Variants of an antibody Fv against a bacterial nucleotidyl transferase domain protein

The target is a bacterial polymerase nucleotidyl transferase domain-containing protein: MNIEELKPQIIERLKFLQPDKIILFGSYAYGTPTKESDIDLFLIKNSNIENIRELKVQAKLKLRDLISKYKIGFDILISSEDFVNSREDYFYKIDILQNGKVIYE

The starting Fv, with VH and VL each numbered sequentially, is: VH: QITLKESGPTLVKPTQTLTLTCTFSGFSLSKSDVVVSWIRQPPGKALEWLASIDYKDNKYNNPSLKSRLTVTKDTSKNQVVLTMTNMDPVDTATYYCARLLQDSRLYLKFDIWGQGTLVTVSS VL: DIQMTQSPSSLSTSVGDRVTITCRASQDIDDDLAWYQQKPGKAPKLLIYAADKLESGVASRFSGSGSGTDFTFTISSLQPEDVATYFCQQFFSSPPTFGQGTKLEIK

None of these binders has been made or tested, so all structures and binding effects are predictions.

Round 1 puts glycine in place of VH Asp54, which grazes target Asn48, and arginine in place of VH Tyr60, which rests against target Asn48 and Glu50. The variant is predicted to bind far less tightly than the starting design. No reliable structure of the complex emerges. A looser loop or the loss of the ring could be responsible.

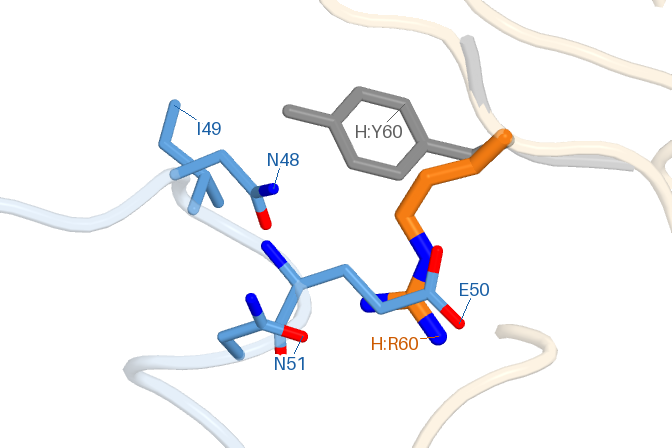
Arginine (orange) in place of VH Tyr60 (gray), overlaid on the earlier pose, with target Asn48, Ile49, Glu50 and Asn51 (blue). Each close-up shows one of several predicted models, with close polar atoms joined by dashes; the text goes by what most predictions agree on, which may be fewer bonds.

Round 2 puts proline in place of VH Ser32, which contacts target Phe83, and phenylalanine in place of VH Tyr60, beside target Asn48 and Glu50. Grafting these onto the starting design greatly improves its predicted grip, and both are kept. Proline meets target Asp82, Phe83 and Ser86, while phenylalanine retains the tyrosine's contacts. Proline's rigid ring may steady the loop against this helix, although the two mutations' contributions cannot be separated.

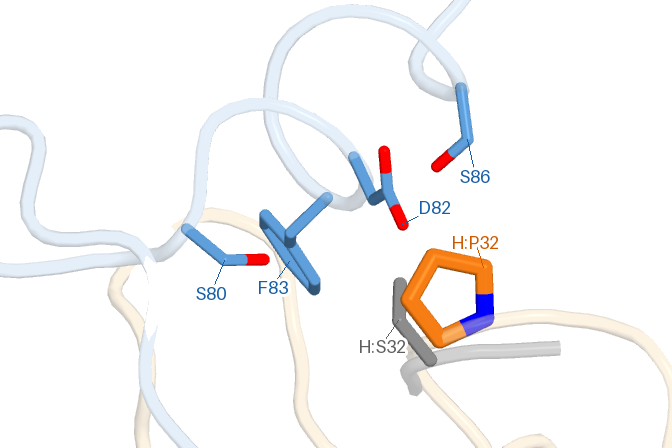
Proline in place of VH Ser32, with target Ser80, Asp82, Phe83 and Ser86.

Round 3 tries glycine in place of VH Ser104, which has a backbone hydrogen bond to target Tyr92, and histidine in place of VH Leu106, which nestles among target Phe42, Leu77, Ile78, Ser79 and Phe83. The variant is predicted to perform far worse than the best design so far. Its placement is uncertain, but polar histidine plausibly suits this largely hydrophobic patch poorly, and glycine may slacken the loop.

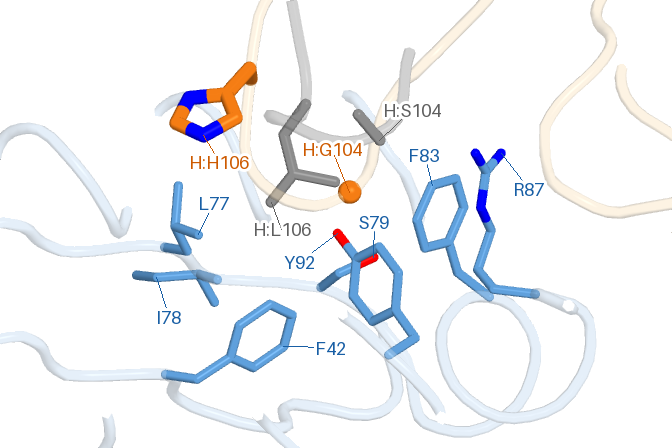
Glycine and histidine at VH 104 and 106, overlaid on the earlier pose, with target Phe42, Leu77, Phe83 and Tyr92.

Round 4 puts asparagine in place of VH Asp54, at the edge of target Asn48. Predicted binding is far weaker than for the best design so far. Asparagine makes the same marginal contact. VH Leu108 leaves target Arg53, VL Asp32 settles against that arginine, and VH Val35 and Gln102 reach target Ile49. These exchanges do not explain so large a loss, but since the side chains are similar in size, the negative charge may matter.

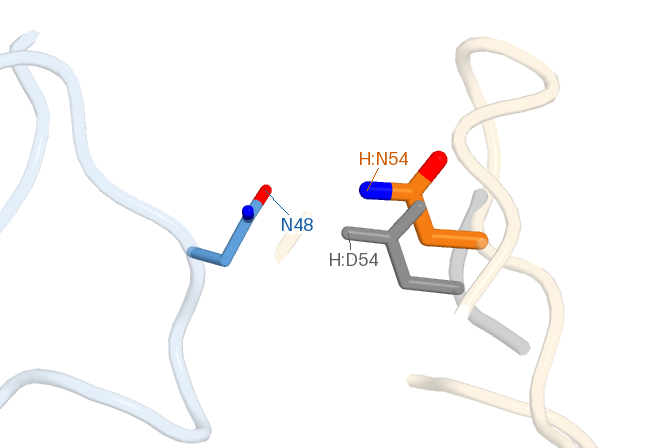
Asparagine in place of VH Asp54, with target Asn48.

Round 5 introduces tryptophan in place of VL Pro96, which has no consistent target contact. Adding it to the best design so far improves the modelled grip, and it is carried forward. Tryptophan only brushes target Ile49 and Arg53, but VH Phe60 now meets Ile49 and VL Asp32 forms a salt bridge with Arg53. The large ring may help indirectly, by filling space and positioning its neighbours.

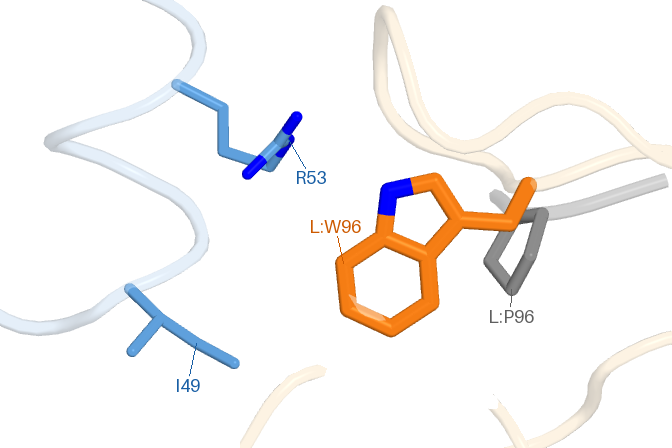
Tryptophan in place of VL Pro96, with target Ile49 and Arg53.

Round 6 puts leucine in place of VH Phe60, which lies across target Asn48, Ile49 and Glu50. Against the target, the variant is expected to perform worse than the best design so far. Leucine reaches only Glu50, and VL Ser94 loses its hydrogen bond to that residue. A flat ring probably covers this surface better than a smaller, branched side chain.

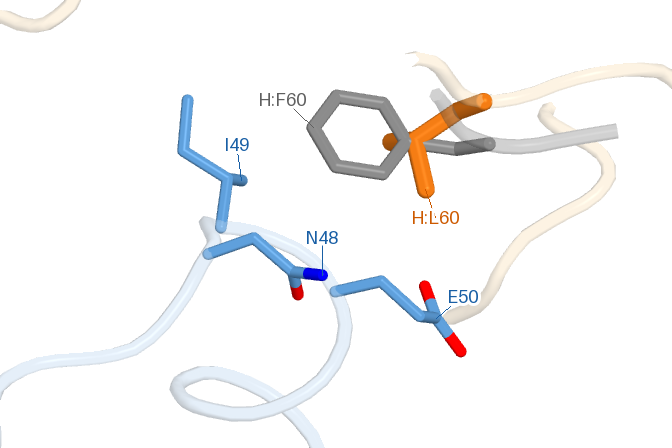
Leucine in place of VH Phe60, with target Asn48, Ile49 and Glu50.

Round 7 again tries leucine in place of VH Phe60, over target Asn48 to Glu50, now with tyrosine in place of VL Asp32, the salt bridge partner of target Arg53. The variant is predicted to bind much less tightly than the best design so far. The Fv shifts, and neither new residue holds a steady contact. VH Asp33, Asn58 and Arg105 lose their respective links to target Arg87, Asn48 and Phe91. The loss exceeds that with leucine alone, suggesting that charge pairing at VL 32 helps orient the binder, or that tyrosine is too bulky there.

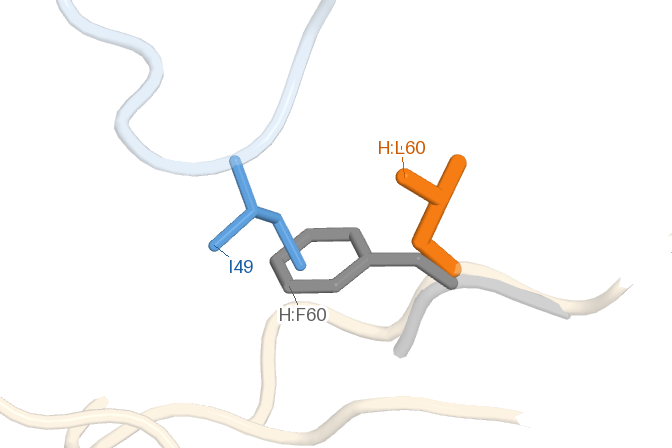
Leucine in place of VH Phe60, with the earlier binder overlaid on the new pose near target Ile49.

Round 8 puts methionine in place of VH Pro32, against target Asp82, Phe83 and Ser86, and alanine in place of VH Leu106, in the hydrophobic patch around target Leu77. Grafting both onto the best design so far greatly loosens its predicted grip. Methionine preserves proline's contacts, whereas alanine keeps only a backbone hydrogen bond to target Arg53. The vacated patch is the likelier cause, apparently outweighing new links from VH Gln102 to target Ser79 and from VL Asp30 to target Lys56.

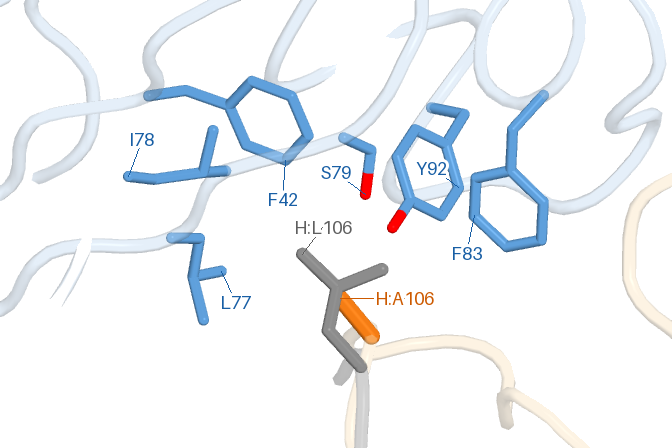
Alanine in place of VH Leu106, with target Phe42, Leu77, Ile78, Ser79 and Phe83.

Round 9 tries glutamine in place of VH Val35, which skims target Ile49, and tyrosine in place of VH Ser104, with its backbone hydrogen bond to target Tyr92. The variant is predicted to outperform the best design so far, and both mutations stay. Tyrosine keeps that bond and lies against target Phe91, which VH Arg105 no longer contacts, while glutamine remains peripheral. VH Gln102 gains target Ile49 as VH Phe60 loses it, VL Trp96 closes on target Arg53, and VH Asn58 leaves target Asn48. The new contact between aromatic rings is a plausible benefit, though neither mutation is tried alone.

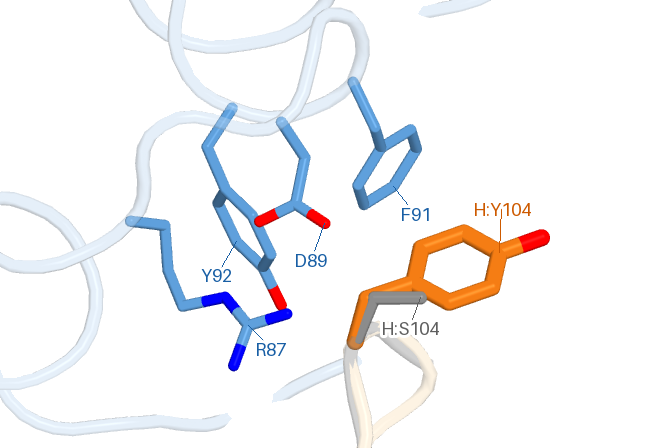
Tyrosine in place of VH Ser104, with target Arg87, Asp89, Phe91 and Tyr92.

Round 10 puts tyrosine in place of VH Gln102, which touches target Ile49 and Phe83. The variant is computed to bind less tightly than the best design so far. Tyrosine keeps Phe83 but trades Ile49 for target Ile52. Contacts form elsewhere with target Leu77 and Arg53, yet VH Tyr55, Phe60 and Leu106 lose packing against target Asp82, Asn48 and Ile78, respectively. The bulkier ring may unsettle the surrounding fit.

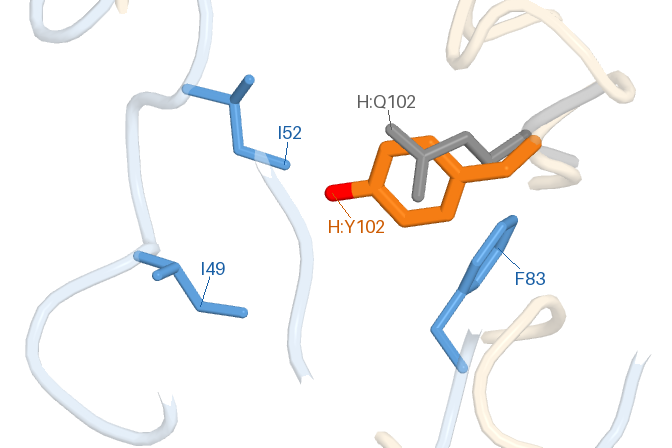
Tyrosine in place of VH Gln102, with target Ile49, Ile52 and Phe83.

Round 11 combines leucine in place of VH Pro32, on target Asp82, Phe83 and Ser86, with phenylalanine in place of VH Tyr104, which engages target Phe91 and Tyr92. Adding the pair to the best design so far sharply weakens its modelled grip. Both positions keep their partners, so their own contacts do not explain the result. However, VH Tyr55 loses its hydrogen bond and packing with target Asp82, and VH Leu106 parts from target Ile78. Proline's rigidity or tyrosine's hydroxyl may support that wider arrangement.

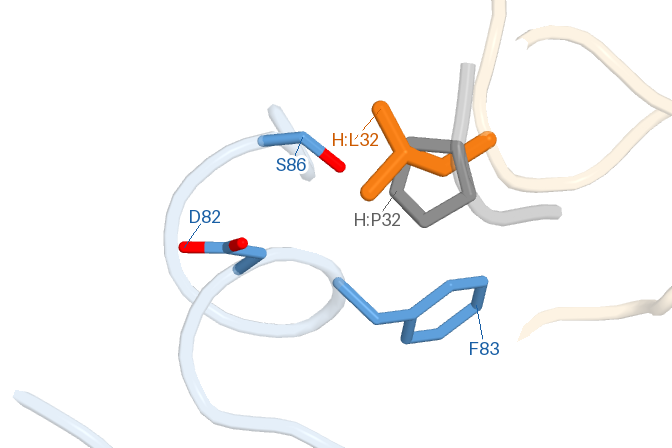
Leucine in place of VH Pro32, with target Asp82, Phe83 and Ser86.

Round 12 puts serine in place of VH Pro32, on that same target helix, and isoleucine in place of VH Leu108, which leans on target Ile49 and Arg53. The variant is expected to perform far worse than the best design so far. Serine touches only target Phe83, isoleucine only Ile49, and VH Tyr55 loses packing with target Asp82. Both mutations may contribute, since serine covers less helix and isoleucine branches closer to the backbone than leucine does.

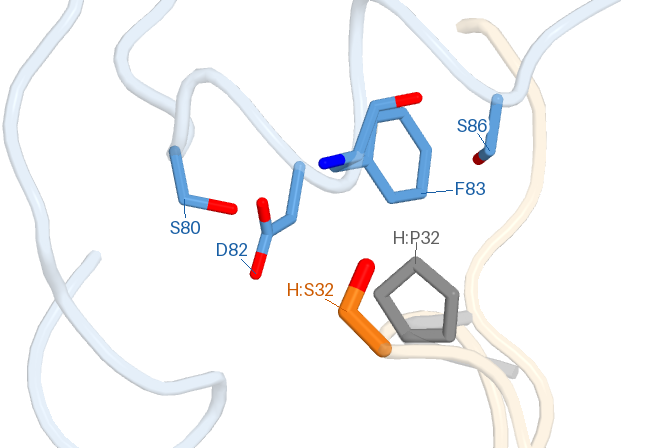
Serine in place of VH Pro32, with target Ser80, Asp82, Phe83 and Ser86.

Round 13 tries glycine in place of VH Asp33, which contacts target Phe83 and forms a salt bridge with target Arg87, and leucine in place of VH Phe60, on target Asn48 and Glu50. Predicted binding is much weaker than for the best design so far. Glycine scarcely reaches Phe83, and leucine retains only Glu50. VH Arg105 gains target Leu77, while VH Tyr55 loses packing with target Asp82. Leucine alone costs less in round 6, albeit in an earlier design, so the missing salt bridge probably adds to the damage.

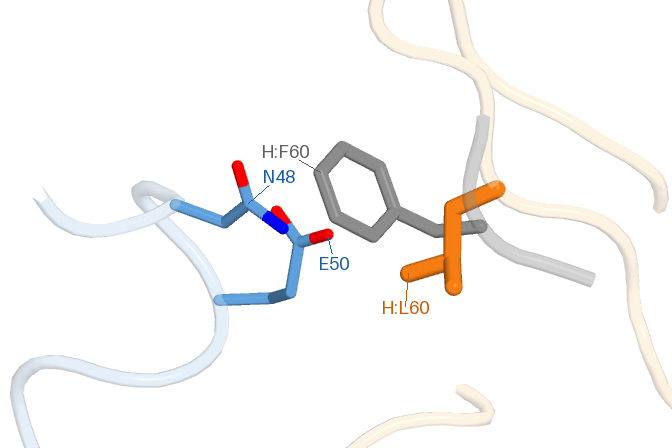
Leucine in place of VH Phe60, with target Asn48 and Glu50.

Round 14 puts glycine in place of VL Phe92, which covers target Val57. Grafting it onto the best design so far loosens the predicted grip. Glycine merely grazes target Arg53, and VH Tyr55, Phe60 and Gln102 each lose some packing. VH Leu106 gains target Phe42 and VL Asp28 forms a salt bridge with target Arg53, but these apparently cannot make up for the lost hydrophobic contact.

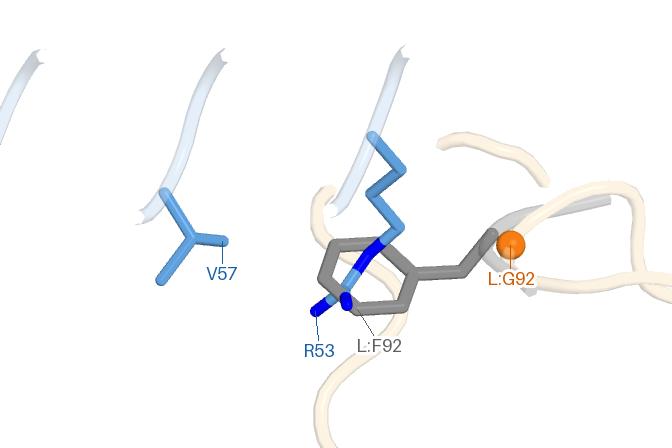
Glycine in place of VL Phe92, with target Arg53 and Val57.

Round 15 introduces tyrosine in place of VH Asp103, which lightly touches target Phe83, and glutamine in place of VH Leu108, against target Ile49 and Arg53. The variant is predicted to fare far worse than the best design so far. It cannot be placed on the target with confidence. Glutamine may be too polar beside Ile49, or tyrosine may crowd the loop.

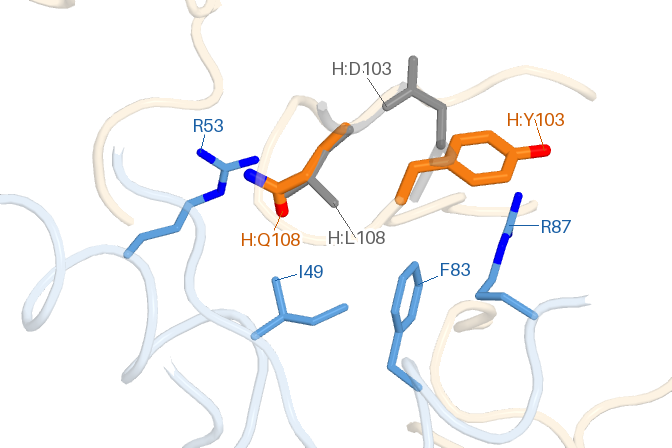
Tyrosine and glutamine at VH 103 and 108, overlaid on the earlier pose, with target Ile49, Arg53, Phe83 and Arg87.

Round 16 puts leucine in place of VH Tyr55, which rests against and hydrogen bonds to target Asp82, and isoleucine in place of VH Leu106, which contacts target Arg53, Leu77, Ile78, Ser79 and Phe83. The variant is predicted to bind far less tightly than the best design so far. No dependable pose shows why. Leucine cannot supply tyrosine's hydroxyl, and isoleucine may have an unsuitable shape for the patch.

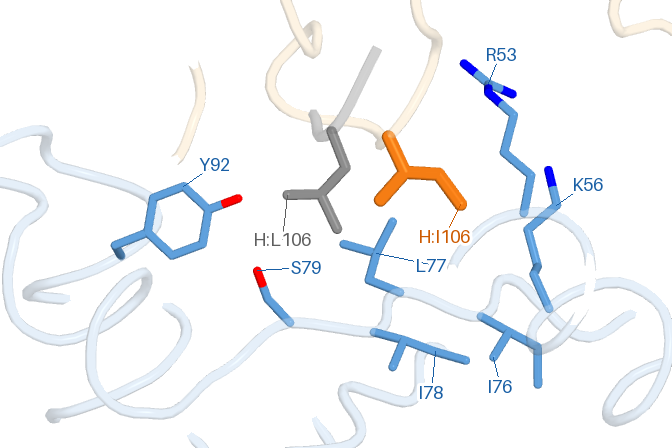
Isoleucine in place of VH Leu106, with target Arg53, Leu77, Ile78, Ser79 and Tyr92.

The best design overall comes from round 9 and carries VH Pro32, Gln35, Phe60 and Tyr104 with VL Trp96. Its interface is modelled with confidence, and it is predicted to bind far better than the start: VH: QITLKESGPTLVKPTQTLTLTCTFSGFSLSKPDVQVSWIRQPPGKALEWLASIDYKDNKFNNPSLKSRLTVTKDTSKNQVVLTMTNMDPVDTATYYCARLLQDYRLYLKFDIWGQGTLVTVSS VL: DIQMTQSPSSLSTSVGDRVTITCRASQDIDDDLAWYQQKPGKAPKLLIYAADKLESGVASRFSGSGSGTDFTFTISSLQPEDVATYFCQQFFSSPWTFGQGTKLEIK

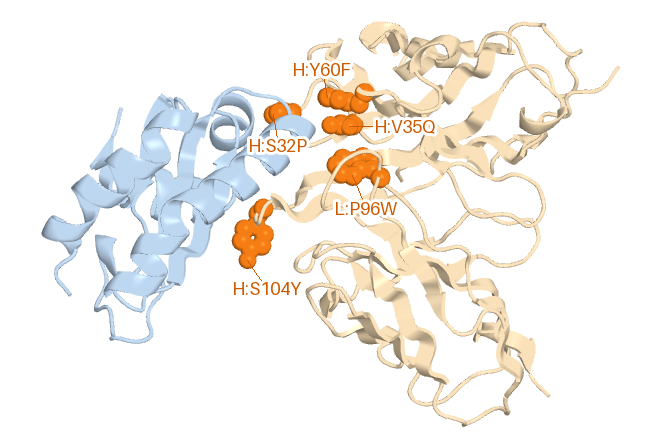
The final complex, with the target pale blue, the binder pale orange and side chains that differ from the start as orange spheres.

The predictions favor a binder with closely fitted hydrophobic side chains: leucine at VH 106 against target Leu77, Ile78 and Phe83, and leucine at VH 108 against target Ile49 and Arg53. They favor aromatic rings at VH 60 over target Asn48 and Glu50 and at VL 92 over target Val57, with tryptophan at VL 96 beside target Arg53. Proline at VH 32 and tyrosine at VH 104 appear to suit the helical surfaces around target Phe83 and Phe91, respectively.

The favored design also answers the target's charges. VH Asp33 pairs with target Arg87, VL Asp32 with target Arg53, VL Asp30 with target Lys60, and VH Arg105 with target Asp75, while VH Tyr55 and Lys56 share target Asp82.

Predictions for single mutations argue against asparagine at VH 54, leucine at VH 60, tyrosine at VH 102 and glycine at VL 92. Paired mutations suggest, less directly, that one should avoid removing salt bridges, replacing VH Pro32, or exchanging VH Leu106 or Leu108 for smaller, more polar or differently branched side chains.